Biochemist: Which surface does this minibinder cover? Its target is a sensor histidine kinase NatK C-terminal domain-containing protein from Erysipelotrichales.

The target sequence, possibly one domain of the protein, is: MFEYFLVFEKEESLNLELQPLSDLLNYIRENIEFMQQDDMNITYTLEDEHYQIACNIEMLQRAMDNLFSNMHKYADHSATAIVHGICEGNQYQLYMSNQICIDDEKVESNRIGLKSVEKIIMMHNGTVNIDVKGNTFTVVLELPLVIAE

The 80-residue starting binder is: MTKIQKLRAEYRLEKGKVGRAAILLEIAANDFKGVLRKSKHFSKKEKLEAAERVEDAAKDLEKAIKGFKKFVKKAKRVLA

Folding the sequences together gives this model.
Amino acid sequence: MFEYFLVFEKEESLNLELQPLSDLLNYIRENIEFMQQDDMNITYTLEDEHYQIACNIEMLQRAMDNLFSNMHKYADHSATAIVHGICEGNQYQLYMSNQICIDDEKVESNRIGLKSVEKIIMMHNGTVNIDVKGNTFTVVLELPLVIAE
Amino acid sequence: MTKIQKLRAEYRLEKGKVGRAAILLEIAANDFKGVLRKSKHFSKKEKLEAAERVEDAAKDLEKAIKGFKKFVKKAKRVLA
């Protein structure tokens, strides 16, 4: 059973196709808008240029679902969360930060909840960096870009 | 590569550096604001460290802006 699931998941990740960056960004906007309707205060900008990403879009969508549901669950909703996406060279960098209550168990649970995101992004030749400083939980996610011609 | 293609690539890199630094400054500033608002939960050292992170992020943004200005001067010479 476990080996079957692992083989199935690896087969899906090996099927990377060029997808427009804008499709991923639209999915991210939908996640943000859903959380704003649920009374979360989020300031965001998502730079969008004519780039592509070599990806399995369904896997990236699952990663985004987990990423934003994790933010929704653990953020201090009385403060503003920040989501900024930029194109830097050949990488798309997604910066996410939210304020937290000072609670080491919640910080650790938050980090653990992002392990699937880290795995999916690494399978897409990207990186995820998680940092906690002061009252702030920060996630920086990077994905390689391909120029759309 | 053509001169214009090289300028476009350098522009994207230098613009990205400015964007990254601006975002990181905003995050550091918001953290400092939160640390001050919840001051009783943080030591004097922790509050000073949050302020220093803001100062360091501001210095990084200044450096990125200087790099972008240097790129613009170079581009103007190439295009002249």

Structural biologist: It covers a sheet and the adjoining loops. The binder's first helix lies across the target's Ile82, His84, Ile86 and Tyr95, and the loop after that helix reaches the target's Asp76 and Ile102. All structures and outcomes here are computed predictions, not assay measurements. Each binder mutant is compared with the parent, meaning the best design so far.

Biochemist: What does Gly19→Ala do?

Structural biologist: It ranks higher and becomes the parent. This first-helix glycine only grazes the target's Ile86, whereas alanine packs against it. The methyl group probably fills a small gap and steadies the helix. Elsewhere, binder Asn30 gains hydrogen bonds to the target's Thr80 and Gln99, while binder Phe42 loses contact with target Gly134.

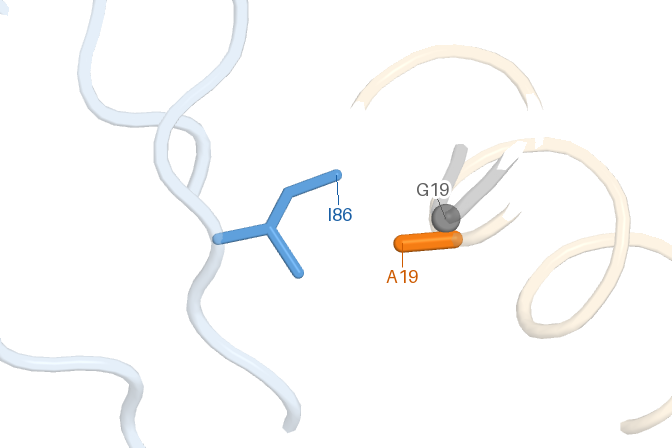
Gly19→Ala beside target Ile86, with the old residue in gray, the new in orange and the target in blue. In every panel, a dashed line is a polar contact in that particular model; only those that persist from model to model count as bonds in the text.

Biochemist: How about Arg12→Glu + Phe42→Thr?

Structural biologist: Predicted affinity is much lower. In the parent, first-helix Arg12 hydrogen-bonds to the target's Tyr51, and loop residue Phe42 rests on the target's Ile102 and Asn135. Neither replacement keeps a steady contact, perhaps because both are shorter, and binder Asn30 and Asp31 lose some hydrogen bonding too. Either mutation could be responsible.

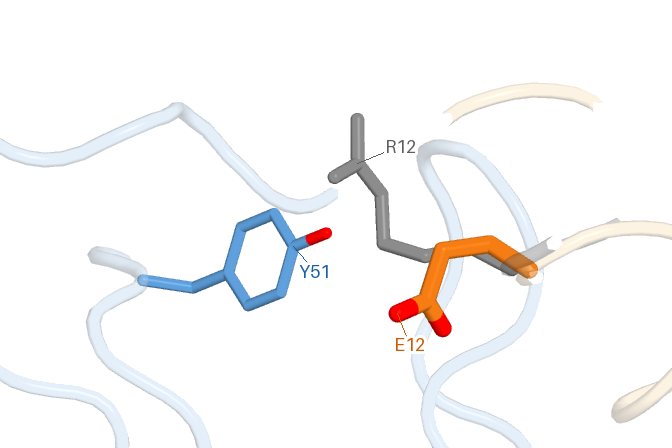
Arg12→Glu with target Tyr51.

Biochemist: And Leu13→Lys + Ile27→Asn?

Structural biologist: That mutant ranks far lower and cannot be placed reliably on the target. In the parent's first helix, Leu13 only brushes the target's Glu88 and Gly89, while Ile27 packs against target Ser97. A polar asparagine may suit that packed site poorly, but this pair doesn't separate the effects.

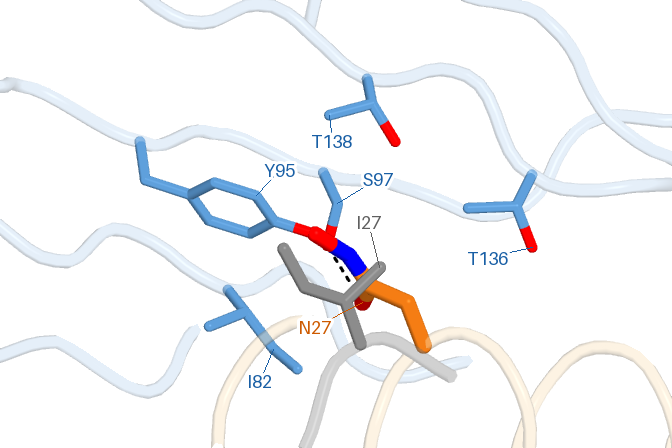
Ile27→Asn among target Ile82, Tyr95, Ser97, Thr136 and Thr138.

Biochemist: What happens with Lys15→Ile + Glu26→Asn?

Structural biologist: The modelled interface deteriorates sharply, leaving no dependable binding position. The parent's first helix uses Lys15 for a salt bridge to target Glu47, and Glu26 to pack against target Ile82 and hydrogen-bond to target His84. Isoleucine cannot form the bridge and asparagine has less reach, so both mutations may contribute.

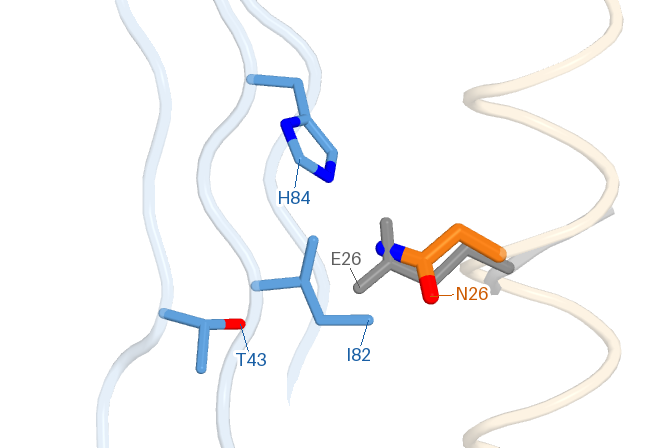
Glu26→Asn near target Thr43, Ile82 and His84.

Biochemist: What about Arg20→Tyr?

Structural biologist: It is expected to be a much weaker binder. Arg20, on the first helix, lies against the target's Tyr95 and Glu88, forming a salt bridge with the latter. Tyrosine keeps only the Tyr95 contact. Binder Leu24 also comes off target Tyr95, although binder Phe42 regains target Gly134. An aromatic ring seems a poor substitute for the charge pair.

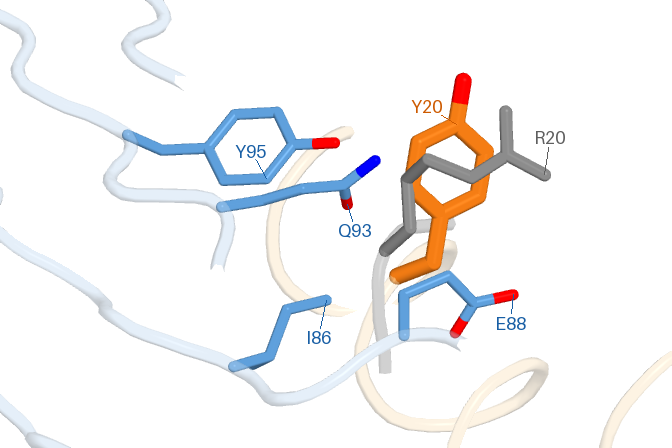
Arg20→Tyr with target Ile86, Glu88, Gln93 and Tyr95.

Biochemist: How does Lys17→Arg + Glu62→Gln fare?

Structural biologist: The predicted effect is positive, and both mutations are carried forward. Position 17, on the first helix, just skims target Glu88 before and after, and position 62, on the second, has no steady contact either way. The gains appear elsewhere: binder Val35 packs against target Gly134, and binder Arg37 forms a salt bridge to target Asp76 and a hydrogen bond to target Ser78. Removing a negative charge may help near an acidic surface, but neither mutation can be credited alone.

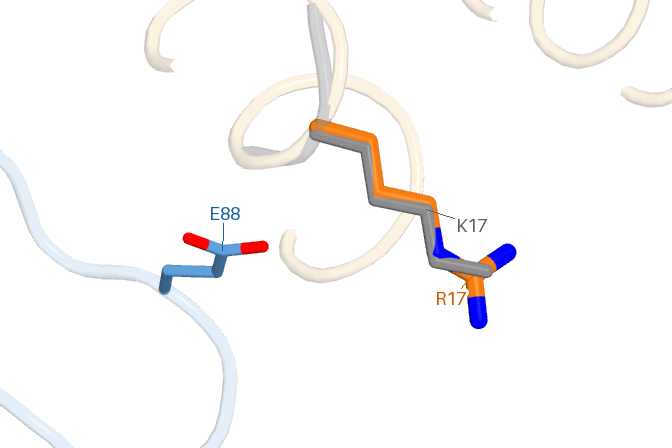
Lys17→Arg beside target Glu88.

Biochemist: What does Lys38→His do?

Structural biologist: It ranks far lower, with no trustworthy bound arrangement. From the binder's loop, Lys38 forms a salt bridge with target Asp76, hydrogen-bonds to the backbone of target Ile100 and lies against the target's Ile102 and Asn135. Histidine, shorter and mostly neutral, probably cannot do all that.

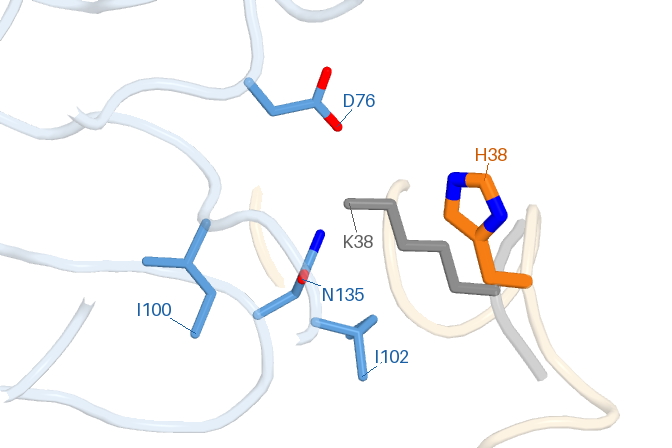
Lys38→His laid onto the parent's pose, with target Asp76, Ile100, Ile102 and Asn135.

Biochemist: And Asn30→Asp?

Structural biologist: Predicted affinity is far lower, and the binder's placement becomes uncertain. Asn30, on the first helix, packs against target Ile82 and hydrogen-bonds to the backbone of target Thr80, while its own backbone bonds to target Gln99. Aspartate is similar in size, so the likely trouble is its charge or its lack of a side-chain hydrogen-bond donor.

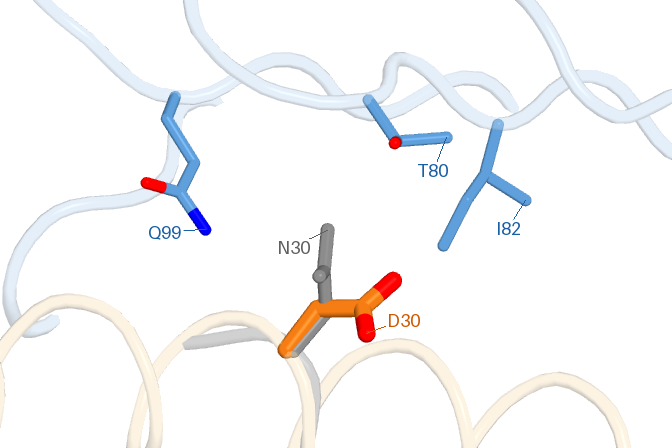
Asn30→Asp overlaid on the parent's pose, with target Thr80, Ile82 and Gln99.

Biochemist: What about Leu48→Arg?

Structural biologist: The modelled interface improves, making this the new parent. Neither residue makes steady contact with the target from this second-helix site. On the first helix, however, Arg12 gains hydrogen bonds to the backbone of target Gly89, and Lys15 to that of target Cys87. Extra positive charge might help, but local contacts don't explain the result.

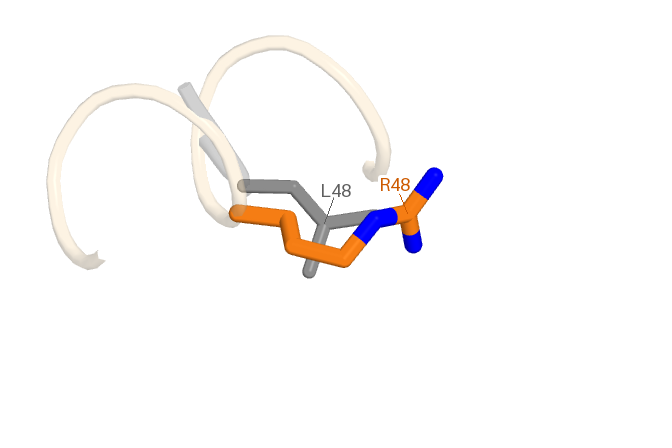
Leu48→Arg, with no target residue close enough to draw.

Biochemist: How does Leu13→Arg compare?

Structural biologist: Predicted affinity is essentially unchanged, so the parent keeps leucine. Both side chains only brush the target's Glu88 and Gly89. Arginine forms no salt bridge here, which suggests that a positive charge near an acid is not automatically useful.

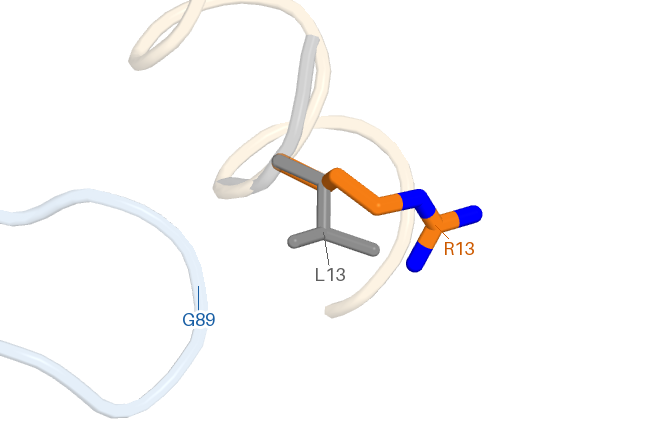
Leu13→Arg beside target Gly89.

Biochemist: What happens with Ile23→Leu?

Structural biologist: The predicted effect is strongly negative, and no convincing complex emerges. Ile23 sits on the first helix at the heart of the interface, against the target's His84, Ile86 and Tyr95. Leucine is similarly hydrophobic but branches at a different carbon, so this site appears to select for shape.

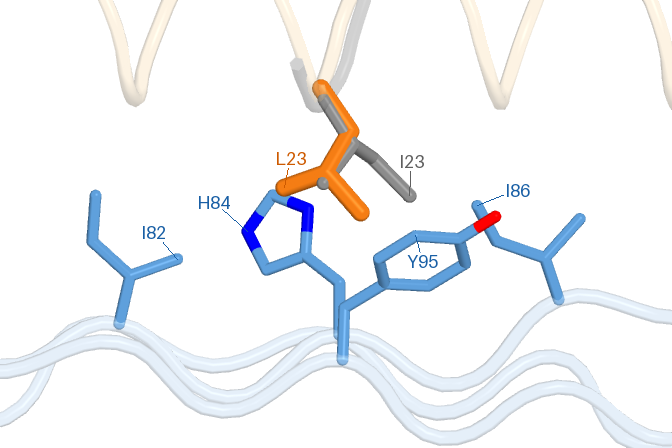
Ile23→Leu among target Ile82, His84, Ile86 and Tyr95.

Biochemist: And Arg53→Gln?

Structural biologist: This mutant ranks much lower and has no reliable position on the target. Arg53 reaches from the second helix to pack against target Lys133. Both are positive, so this is no salt bridge. Glutamine may lack the reach, though that contact hardly explains so large a drop.

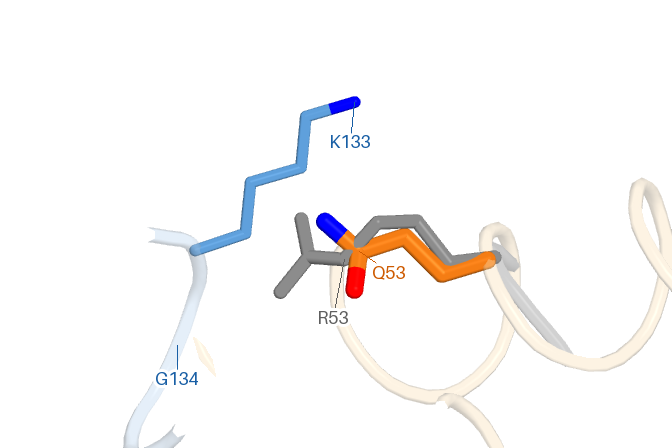
Arg53→Gln laid onto the parent's pose, with target Lys133 and Gly134.

Biochemist: What does Glu26→Asp do?

Structural biologist: The modelled interface deteriorates markedly. Aspartate retains the charge and the hydrogen bond to target His84, but no longer packs against target Ile82. Farther away, binder Arg12 loses its hold on the target's Gly89 and Ile147. Glutamate's extra methylene may provide both packing and the spacing that seats the helix.

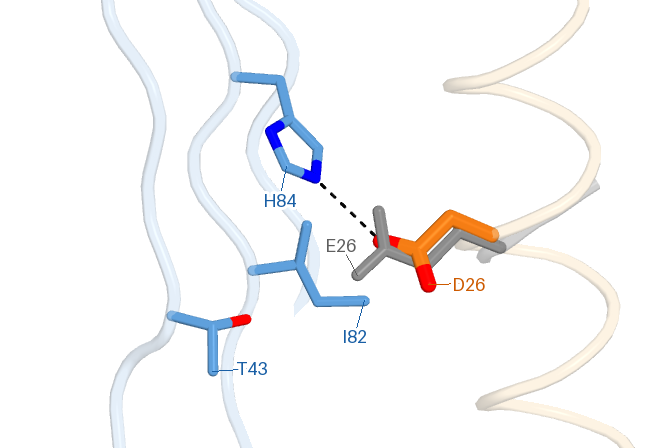
Glu26→Asp near target Thr43, Ile82 and His84.

Biochemist: How about Arg17→Glu?

Structural biologist: It is expected to be a far weaker binder, with its placement unresolved. Arg17 hardly meets target Glu88, but glutamate would put like charges near each other and make the binder less positive overall. Repulsion is a plausible cause, even with little direct contact to lose.

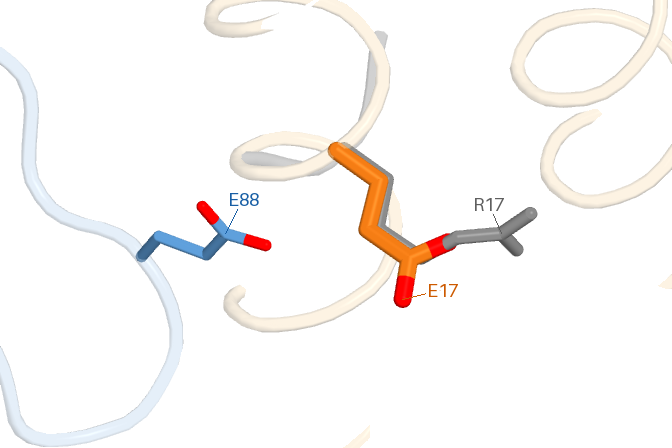
Arg17→Glu overlaid on the parent's pose, beside target Glu88.

Biochemist: And Arg20→Val?

Structural biologist: Predicted affinity is much lower, with no well-defined complex. Short, neutral valine cannot reproduce arginine's salt bridge to target Glu88 and may not reach target Tyr95. Together with the tyrosine mutant, this points to a need for a long, positive side chain.

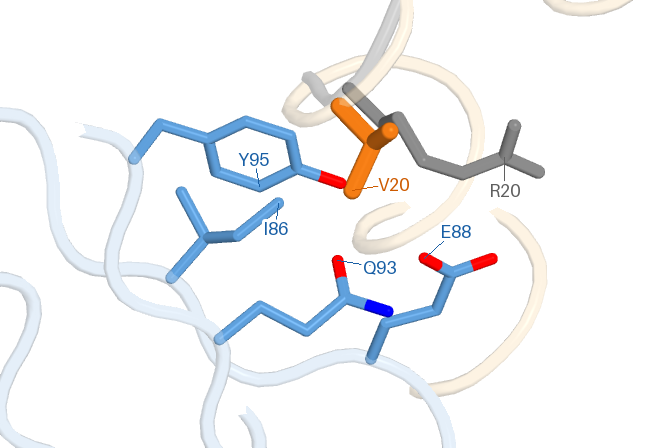
Arg20→Val laid onto the parent's pose, with target Ile86, Glu88, Gln93 and Tyr95.

Biochemist: How does Ile27→Met fare?

Structural biologist: It ranks far lower, and its binding mode is uncertain. In the current parent, Ile27 nestles against the target's Ile82 and Ser97. Methionine is also hydrophobic, but longer and more flexible, so compact branching probably matters here.

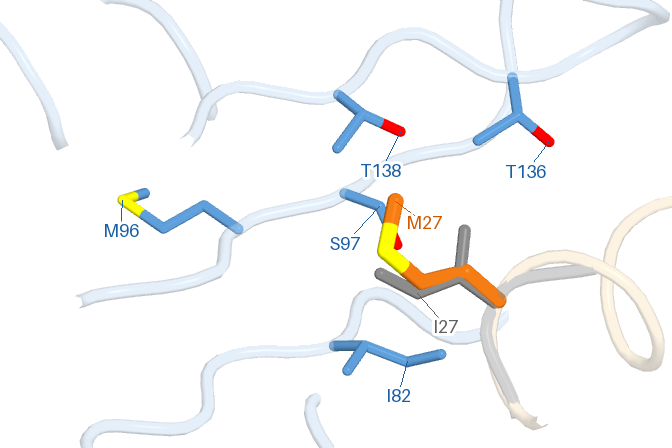
Ile27→Met overlaid on the parent's pose, with target Ile82, Met96, Ser97, Thr136 and Thr138.

Biochemist: What about Glu26→Arg?

Structural biologist: The predicted effect is heavily negative, leaving no credible pose. A larger, oppositely charged residue replaces the glutamate that fits against the target's Ile82 and His84. Since the shorter aspartate also ranks lower, length seems important, and charge may be too.

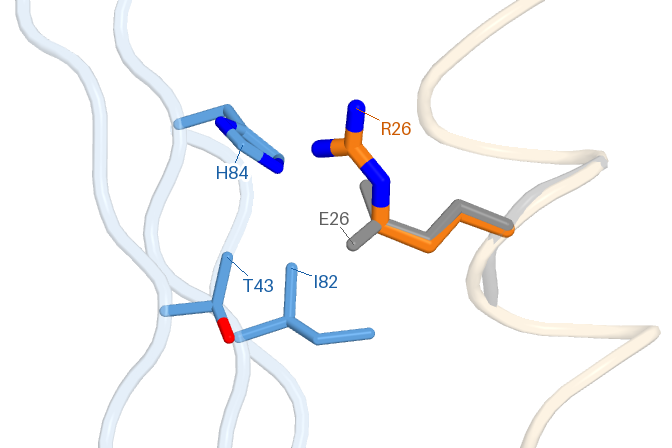
Glu26→Arg laid onto the parent's pose, with target Thr43, Ile82 and His84.

Biochemist: What happens with Arg20→Tyr + Lys38→Met?

Structural biologist: This is expected to be a much weaker binder, and it cannot be positioned with confidence. The mutations remove the charges that pair with the target's Glu88 and Asp76, and methionine's side chain cannot hydrogen-bond to the backbone of target Ile100. Arg20→Tyr alone ranks far lower in an earlier parent, so methionine's share is unknown.

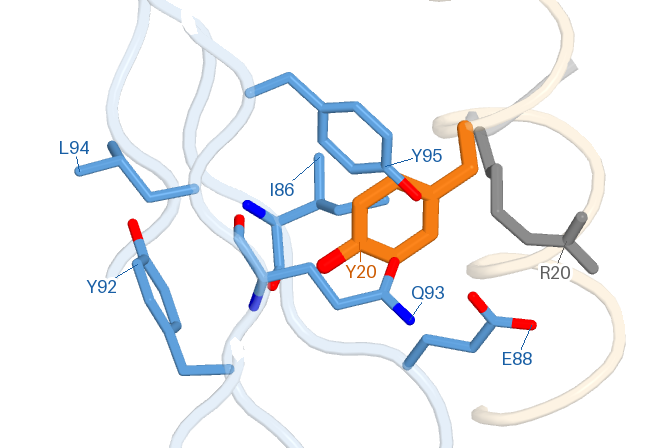
Arg20→Tyr overlaid on the parent's pose, with target residues including Ile86, Glu88 and Tyr95.

Biochemist: And Arg53→Met?

Structural biologist: Predicted affinity is far lower, with no settled placement. Methionine could in principle mimic arginine's nonpolar stem against target Lys133, yet it fares poorly, as glutamine does. Both lack the charged tip, which may therefore matter, although the contacts don't show why.

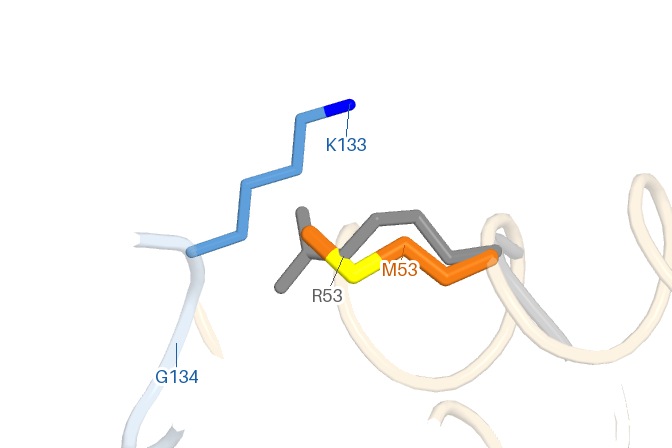
Arg53→Met laid onto the parent's pose, with target Lys133 and Gly134.

Biochemist: Which design is best overall?

Structural biologist: The one carrying Lys17→Arg + Gly19→Ala + Leu48→Arg + Glu62→Gln. It ranks far higher than the start, and its interface is predicted with confidence.

Its sequence is: MTKIQKLRAEYRLEKGRVARAAILLEIAANDFKGVLRKSKHFSKKEKREAAERVEDAAKDLQKAIKGFKKFVKKAKRVLA

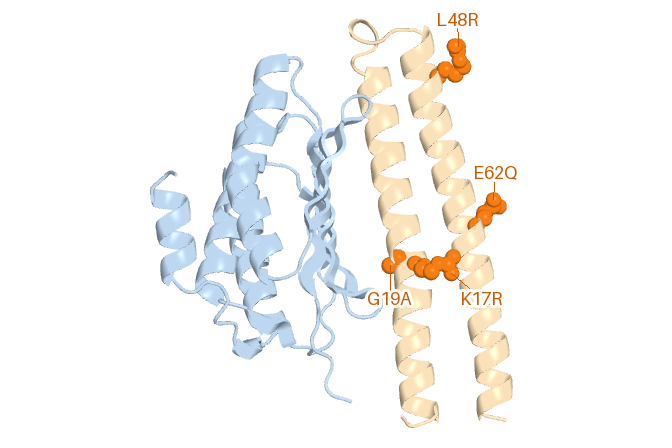
The final complex, with the target pale blue, the binder pale orange and side chains that differ from the start as orange spheres.

Biochemist: So what does this target want from a binder?

Structural biologist: The predictions favor a helix fitted closely to the sheet. On the binder, that means alanine over glycine at 19, isoleucines at 23 and 27, glutamate's full length at 26 and a neutral amide at 30. Binder Asp31 and Phe42 also contact the region around target Asn135, though neither is varied alone.

Around that core, they favor long, positive binder side chains: Lys15, Arg20 and Lys38 pair with the target's Glu47, Glu88 and Asp76, respectively, while binder Arg12 meets target Tyr51 and Gly89, and binder Arg53 meets target Lys133. More positive charge on the second helix may help indirectly, whereas at binder position 13 it makes little difference.

They disfavor acids at binder positions 17 and 30, replacing the positive residues at 20, 38 or 53, and reshaping the core, where even isoleucine to leucine or glutamate to aspartate carries a large predicted cost.